# Design review: a minibinder for an ArsR-type protein

The target is the HTH arsR-type domain-containing protein from Maritalea, and the sequence shown may be one domain of it.

Target sequence: MLSREQIEDAASLAHAFSSTTRMQILLELLQGERCVEELSKLTEYNAANCSQHLQLLRRLKIVRAFRRGHSNFYCLEHTEHVRSVLCALSQQSEV

Starting binder sequence: MKKILKKLKKVYETSDNAEAAAIGRVLYFALSKVDEGGASEEEIEENLKEILEALRELKIEDGLDDEESEEAMDEVEEELFN

Modelled complex:
């Protein structure tokens, strides 16, 4: 039986993957750390939209933010499990 | 294999909706660990319902999800309960 925390973690991960916008953001973060401006260019969603989804992903503990130089960057927080799901969907594999 | 796990595997193997497939894979992974711990079909179904309820609450609170997100969730629930 799952604990309450485990139930909430599974729900958060499912929620993270339930949006086309968030899926595209997560696939780019799988490739490396990105700031909002890079994500906006790579996904072709505007920066405000990307920022809203990134804030949601931070609240879900799927991504984290850190400062590098003059910009805030984002990266995946739960990389092994998140990578497993994303790789299966994108068919990306390690070489 | 438990019926719920078979249904979740069917979702991620056959769905044309990438979001539904991702939700199915997440649920499959979480519930497979419950099954490996010796849970009954009824216990796995209880955990599934708890996860789906928590997921629905998150979607309501955030308000960012679109029609595609709703369709994906509907597809997963349709397979599981119909």
């Amino acid at each position: 039986m799952l604990s309450r925390e485990q139930i909430e973690d599974a729900a958060s991960l499912a929620h993270a993957f339930s949006s086309t916008t968030r899926m595209q953001i997560l696939l780019e973060l799988l490739q490396g750390e990105r700031c909002v401006e890079e994500l906006s260019k790579l996904t072709e969603y505007n920066a405000a939209n990307c920022s809203q989804h990134l804030q949601l992903l931070r609240r879900l503990k799927i991504v984290r933010a850190f400062r590098r130089g003059h910009s805030n960057f984002y990266c995946l927080e739960h990389t092994e499990h998140v990578r497993s799901v994303l790789c299966a969907l994108s068919q990306q594999s390690e070489v | 294999m438990k019926k719920i796990l078979k249904k979740l595997k069917k979702v991620y193997e056959t769905s044309d909706n990438a979001e539904a497939a991702a939700i199915g894979r997440v649920l499959y992974f979480a519930l497979s660990k419950v099954d490996e711990g010796g849970a009954s079909e009824e216990e796995i179904e209880e955990n599934l319902k708890e996860i789906l309820e928590a997921l629905r609450e998150l979607k309501i609170e955030d308000g960012l999800d679109d029609e595609e997100s709703e369709e994906a969730m509907d597809e997963v629930e349709e397979e599981l309960f119909n």

All structures here, and every verdict on how a mutation affects binding, are computed rather than measured.

## Around the target's F17–T20 and V85–L89 segments

Trial 1 makes the mutation A22D in binder helix 2, which is predicted to diminish binding greatly. The alanine rests against the target's F17, whereas the aspartate only grazes F17 and S18. The binder shifts, and its E19 loses its hydrogen bonds to the target's T20. A likely reason is that a carboxylate is costly to strip of water and fits poorly in a snug, nonpolar spot. The starting design remains the running best.

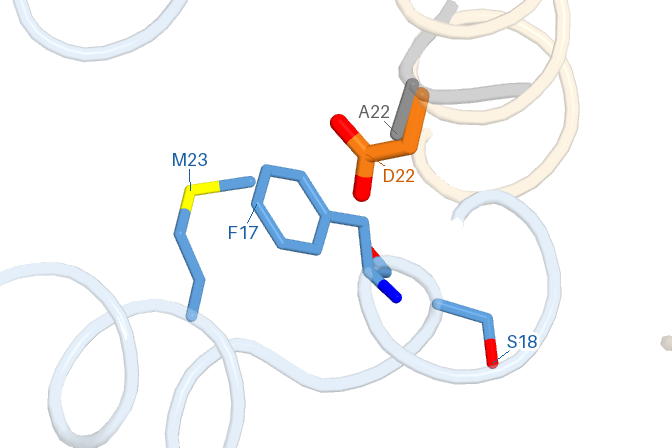
A22D near the target's F17, S18 and M23, with the old binder laid onto the new pose, the old side chain gray, the new one orange and target residues blue. These views use one predicted model apiece and draw its polar contacts as dashes; the text goes by what most predictions agree on, which may be fewer bonds.

Trial 2 tests R25V, one turn along helix 2, and the model finds this design more likely to bind. Arginine contacts the target's A88, while valine nestles among V85, A88 and L89. Nearby, the binder's V26 gains contact with the target's V85 and gives up F17. A compact hydrocarbon side chain probably suits this nonpolar patch better than a long, charged one. R25V is carried forward.

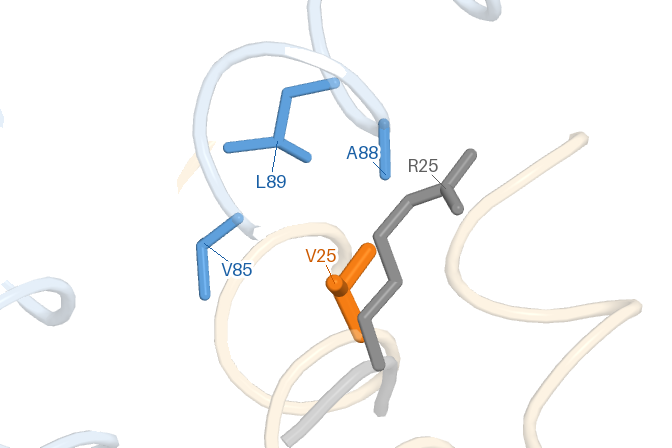
R25V with the target's V85, A88 and L89.

In trial 3, S69D in binder helix 4 leaves predicted binding about the same. Serine hydrogen-bonds to the backbone of the target's S18, and aspartate keeps only a glancing contact with that residue. The lost bond appears to cost little in this design. The mutation is not kept.

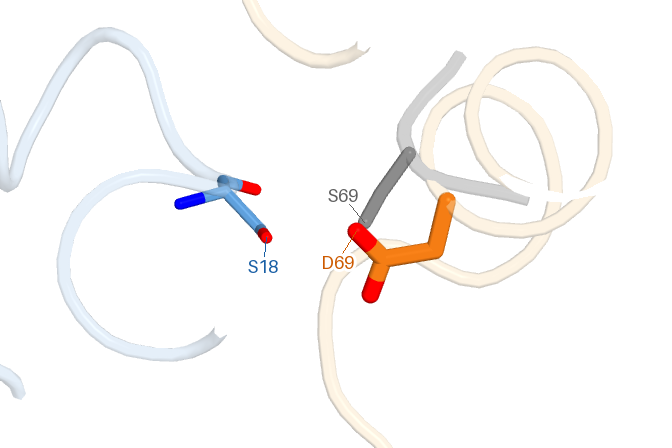
S69D beside the target's S18.

Trial 4 combines E13Q in helix 1 with E19N in helix 2, and the pair is predicted to boost binding. Binder position 13 loses a backbone hydrogen bond with the target's Q92 and has no lasting contact afterward. At position 19, both side chains lie against the target's S18 and S19. Glutamate hydrogen-bonds to the backbone of T20, while asparagine bonds to the backbone of F17 and S19 and to T20 itself. The binder's E68 also gains a hydrogen bond to that threonine.

An amide can both donate and accept hydrogen bonds, which may suit this exposed backbone, but neither mutation is tested alone. Both join the running best.

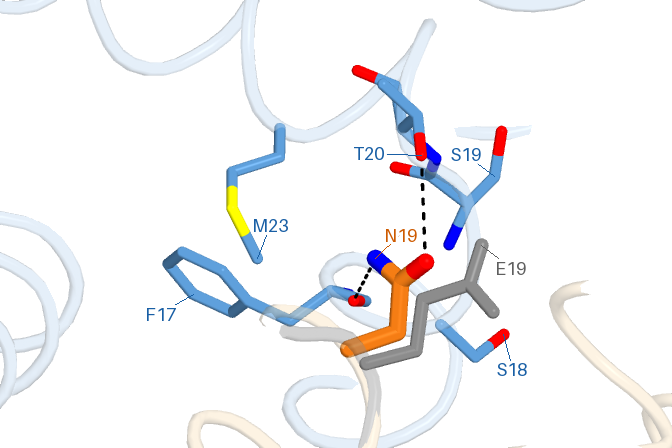
E19N with the target's F17, S18, S19, T20 and M23.

Trial 5 introduces A21L and F29W, both in helix 2, making the design far less likely to bind, by the model. Leucine presses against the target's L89, which alanine only skims. Tryptophan leaves the phenylalanine's site on the target's S84 and A88 and meets H81 instead. Meanwhile the binder's V25 loses the target's L89, and its A18 loses M23. The added bulk may disturb the seating of helix 2, though the effect cannot be assigned to either mutation. Both are dropped.

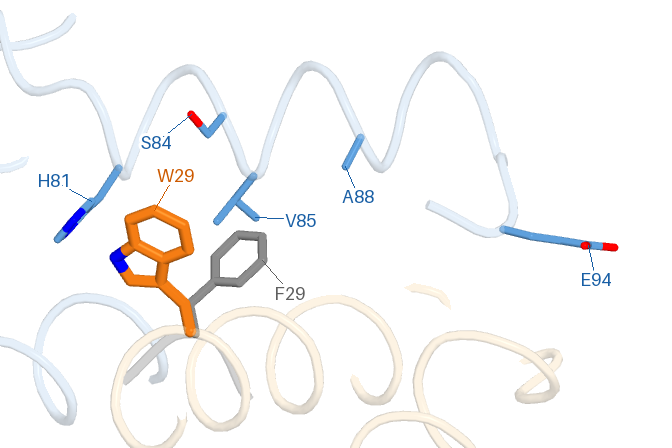
F29W with the target's H81, S84, V85, A88 and E94.

Trial 6, A22V in helix 2, is predicted to diminish binding. Valine keeps the contact with the target's F17 and adds S18, M23 and L89. Its neighbors lose ground, however: the binder's N19 no longer bonds to the backbone of the target's F17, though it gains that of T20, and the binder's A18 parts from the target's M23. Even an uncharged side chain seems to crowd this site when it is larger than alanine. The running best keeps A22.

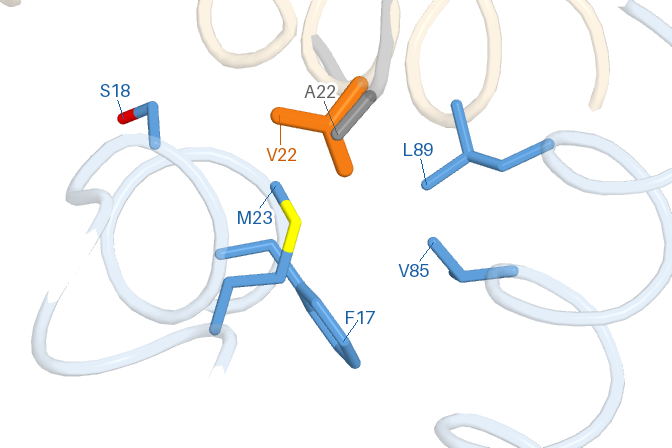
A22V among the target's F17, S18, M23, V85 and L89.

## The contact faces of binder helices 2 and 3

Trial 7 places L58K in helix 3, with no clear change in predicted binding. Leucine touches the target's A11, H15 and L60. Lysine retains A11 and H15, loses L60, and forms a salt bridge with E8 and a hydrogen bond with S12. Its hydrocarbon stem may replace part of leucine's packing while its charged tip makes up the rest. The mutation is not adopted.

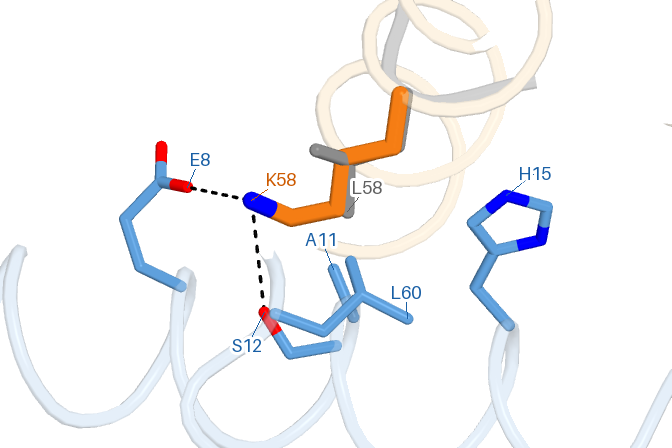
L58K with the target's E8, A11, S12, H15 and L60.

With V25L in helix 2, trial 8 gives a design that the model rates less likely to bind. Valine sits firmly against the target's V85, A88 and L89, but leucine merely brushes V85 and A88. Taken with the arginine originally here, this suggests that the patch favors a short side chain, perhaps one branched close to the backbone, and that hydrophobicity alone is not enough. V25 stays.

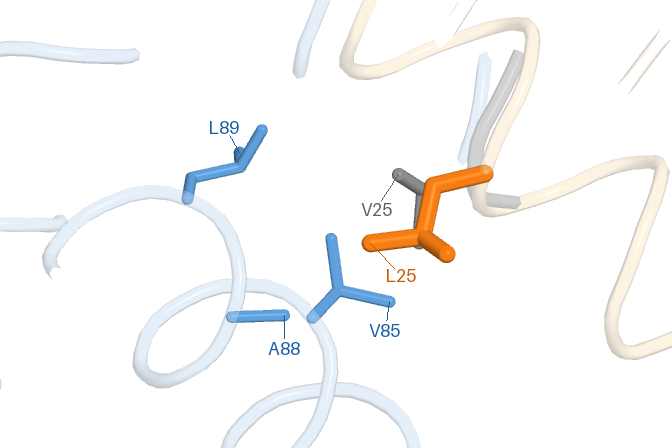
V25L facing the target's V85, A88 and L89.

Trial 9 pairs A22L in helix 2 with D62W in helix 3 and is predicted to diminish binding sharply. Leucine reaches beyond the target's F17 to M23, V85, L86 and L89, while the binder's V25 loses its hold on L89. Tryptophan lies against the target's L56 and R59, but forfeits the aspartate's salt bridge to R59 and hydrogen bond to H15. Crowding at position 22, lost polar pairing at position 62, or both could be responsible. Neither mutation is kept.

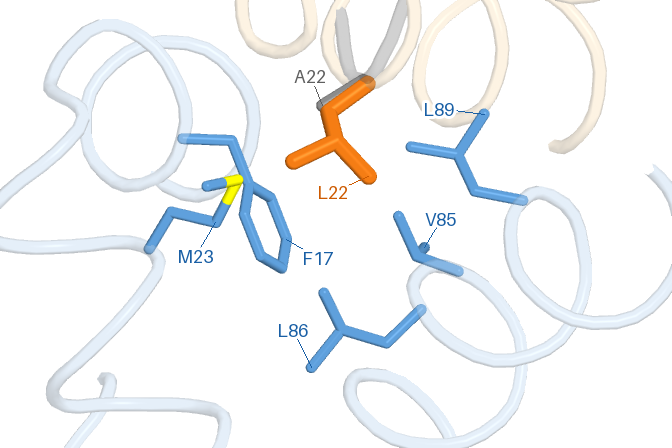
A22L with the target's F17, M23, V85, L86 and L89.

L58M in helix 3, the mutation in trial 10, leaves the design about as likely to bind, by the model. Methionine keeps the target's A11 and H15 and trades L60 for E8 and S12. As with lysine, a long side chain that covers A11 and H15 seems sufficient. The running best retains L58.

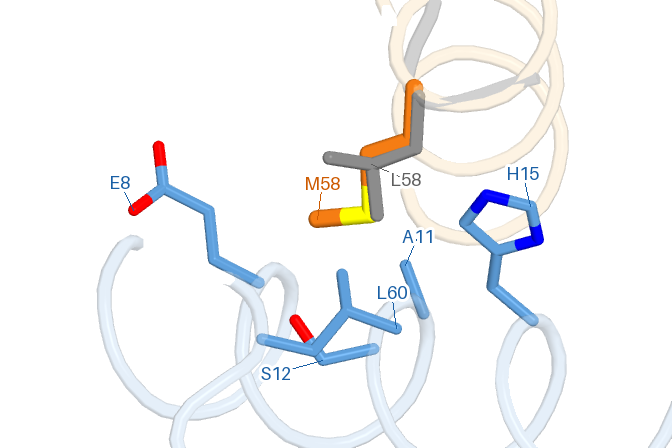
L58M beside the target's E8, A11, S12, H15 and L60.

## The target's N-terminal region and binder helix 2

Trial 11 makes E46Q in helix 3, and predicted binding holds about level. Glutamate leans on the target's M1, whereas glutamine has no persistent partner on the target. This contact with the very end of the target chain appears to contribute little. The mutation is not carried forward.

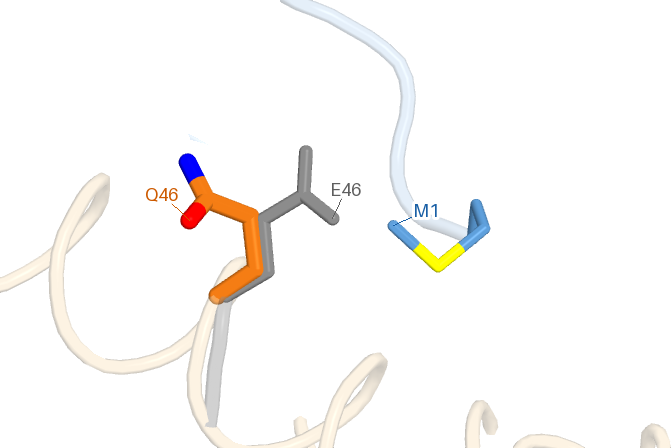
E46Q near the target's M1.

In trial 12, A30L in helix 2 and E46M in helix 3 together make binding much less likely, by the model. Alanine sits just within reach of the target's L2 and A10. Leucine bears directly on A10, which the binder's V26 then no longer touches. Methionine keeps the glutamate's contact with the target's M1. Since position 46 tolerates glutamine, crowding at position 30 is the more plausible cause, but it is not isolated. Both mutations are set aside.

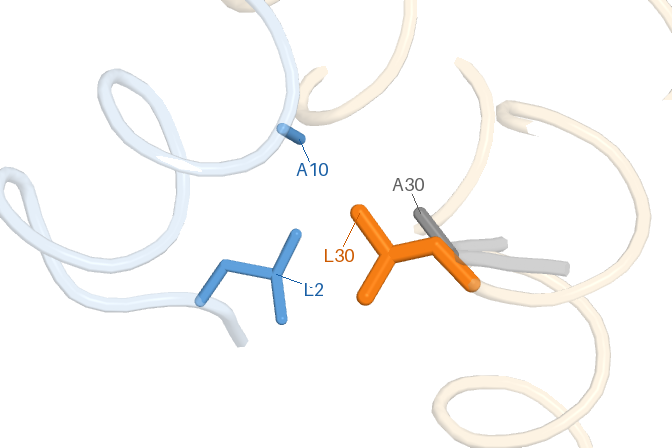
A30L with the target's L2 and A10.

Trial 13 combines A22V and A30E in helix 2, which is predicted to diminish binding by a wide margin. Valine contacts the target's L89 as well as F17, and glutamate moves into contact with the nonpolar A10. The binder's N19 loses its hydrogen bonds to the target's T20 and to the backbone of F17. The drop exceeds that for A22V alone, so A30E probably adds a penalty through its size, its charge or both. The running best is unchanged.

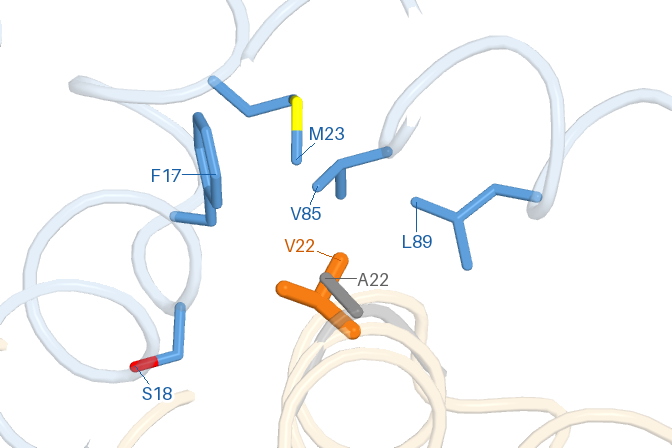
A22V with the target's F17, S18, M23, V85 and L89.

Trial 14 tests N19Q with F29L, both in helix 2, and the model sees little difference in the likelihood of binding. Glutamine preserves the contacts with the target's S18 and S19 and the hydrogen bond to T20, but lacks asparagine's backbone bonds. Leucine only skims the target's S84 and V85, where phenylalanine rests on S84 and A88. The thinner contacts do not explain the level result, unless the lost interactions are dispensable. Neither mutation is retained.

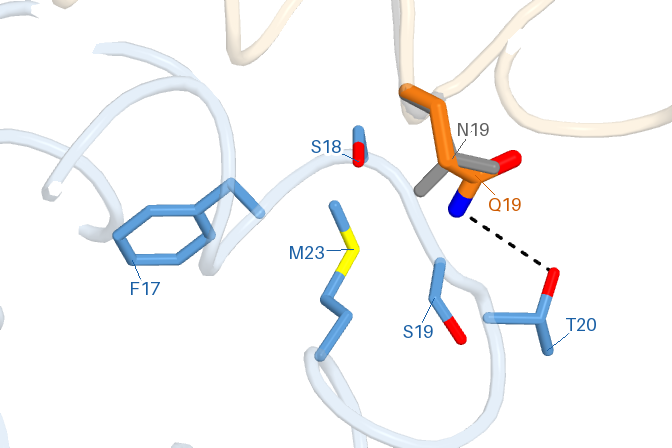
N19Q alongside the target's F17, S18, S19, T20 and M23.

## Around the target's H15 and S18

Trial 15 introduces K59I in helix 3 and is predicted to boost binding. Lysine hardly reaches the target's H15, whereas isoleucine settles against it. In the loop that follows, the binder's D65 gains hydrogen bonds to the target's S19 and H53. A less flexible, nonpolar side chain plausibly offers the histidine ring a better surface, and may help position that loop. K59I enters the running best.

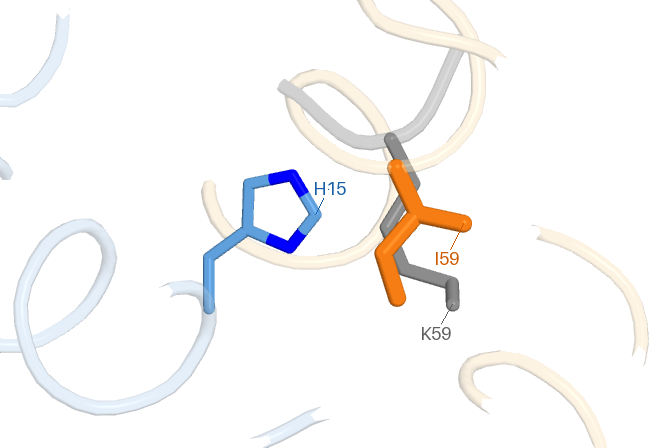
K59I next to the target's H15.

Trial 16 applies S69D in helix 4 to this running best, and the result is less likely to bind, by the model. Serine hydrogen-bonds to both the backbone and the side chain of the target's S18. Aspartate still bonds to S18 and adds a salt bridge to the target's R22, but loses the backbone bond.

The same mutation is neutral in trial 3, before E13Q, E19N and K59I. The serine hydroxyl may now belong to a more developed hydrogen-bond network, for which a salt bridge is a poor exchange. S69 stays.

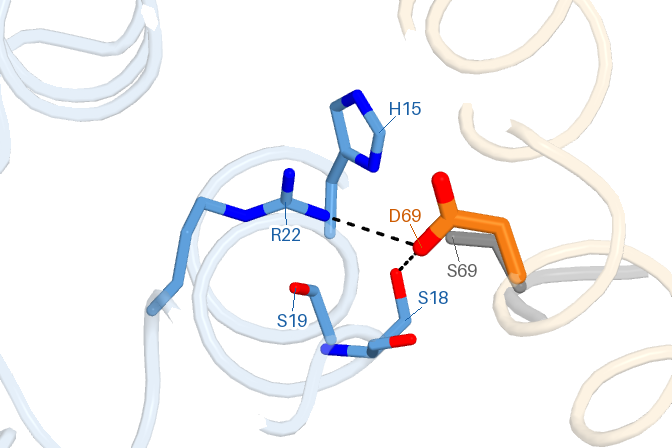
S69D with the target's H15, S18, S19 and R22.

Trial 17 joins A54E in helix 3 to S69D in helix 4, a combination predicted to diminish binding. Alanine lightly touches the target's I7 and A11, while glutamate lies against A11 and E8, bringing like charges together. Aspartate makes the same exchange of contacts as in trial 16. Repulsion from the target's E8 is plausible, but S69D alone gives a similar outcome, so a separate cost for A54E is not established. Neither is kept.

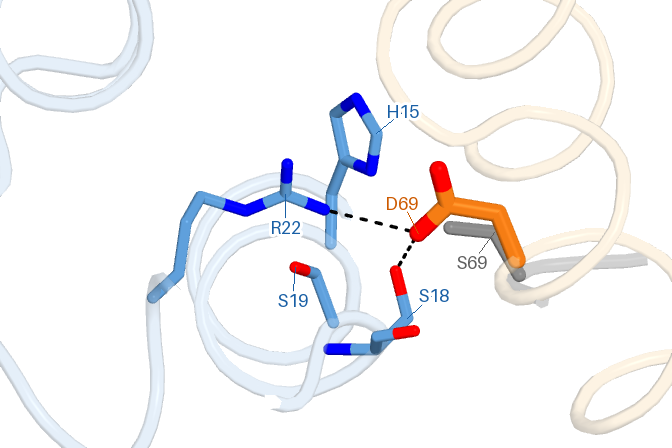
S69D near the target's H15, S18, S19 and R22.

## The interface as a whole

The best design overall comes from trial 15 and carries E13Q, E19N, R25V and K59I. By the model, it is far more likely to bind than the starting design, and its interface is predicted with confidence.

Final binder sequence: MKKILKKLKKVYQTSDNANAAAIGVVLYFALSKVDEGGASEEEIEENLKEILEALRELIIEDGLDDEESEEAMDEVEEELFN

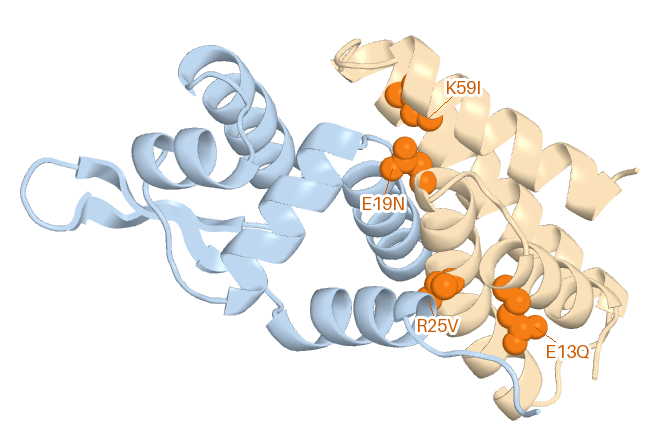
The whole final complex, with the target pale blue, the binder pale orange and the side chains that differ from the start shown as orange spheres.

On binder helix 2, the predictions favor small, closely fitting nonpolar side chains: alanine at 22 against the target's F17, and valine at 25 against V85, A88 and L89. Beside them, the binder's V26 covers the target's A10, L13, A14 and V85. An amide at binder position 19 appears to suit the target's S18–T20 segment, although that evidence comes only from paired mutations.

On helix 3, they favor isoleucine over lysine at 59, against the target's H15, while position 58 accepts leucine, methionine or lysine and position 46 accepts glutamate or glutamine. The binder's I51 and L55, and L64 in the following loop, supply further nonpolar contacts in the model but are untested. The polar contacts that look worth preserving are the binder's S69 with the target's S18 and, less certainly, the binder's D62 with the target's H15 and R59.

The predictions argue against anything larger than alanine at binder position 22, longer side chains at 25, and aspartate at 69 in the final design. Added bulk at 21, 29, 30 and 62 also warrants caution, though each is seen only in combination. Against this target, a mutation that adds contacts of its own can still diminish predicted binding, so it pays to check what its neighbors lose.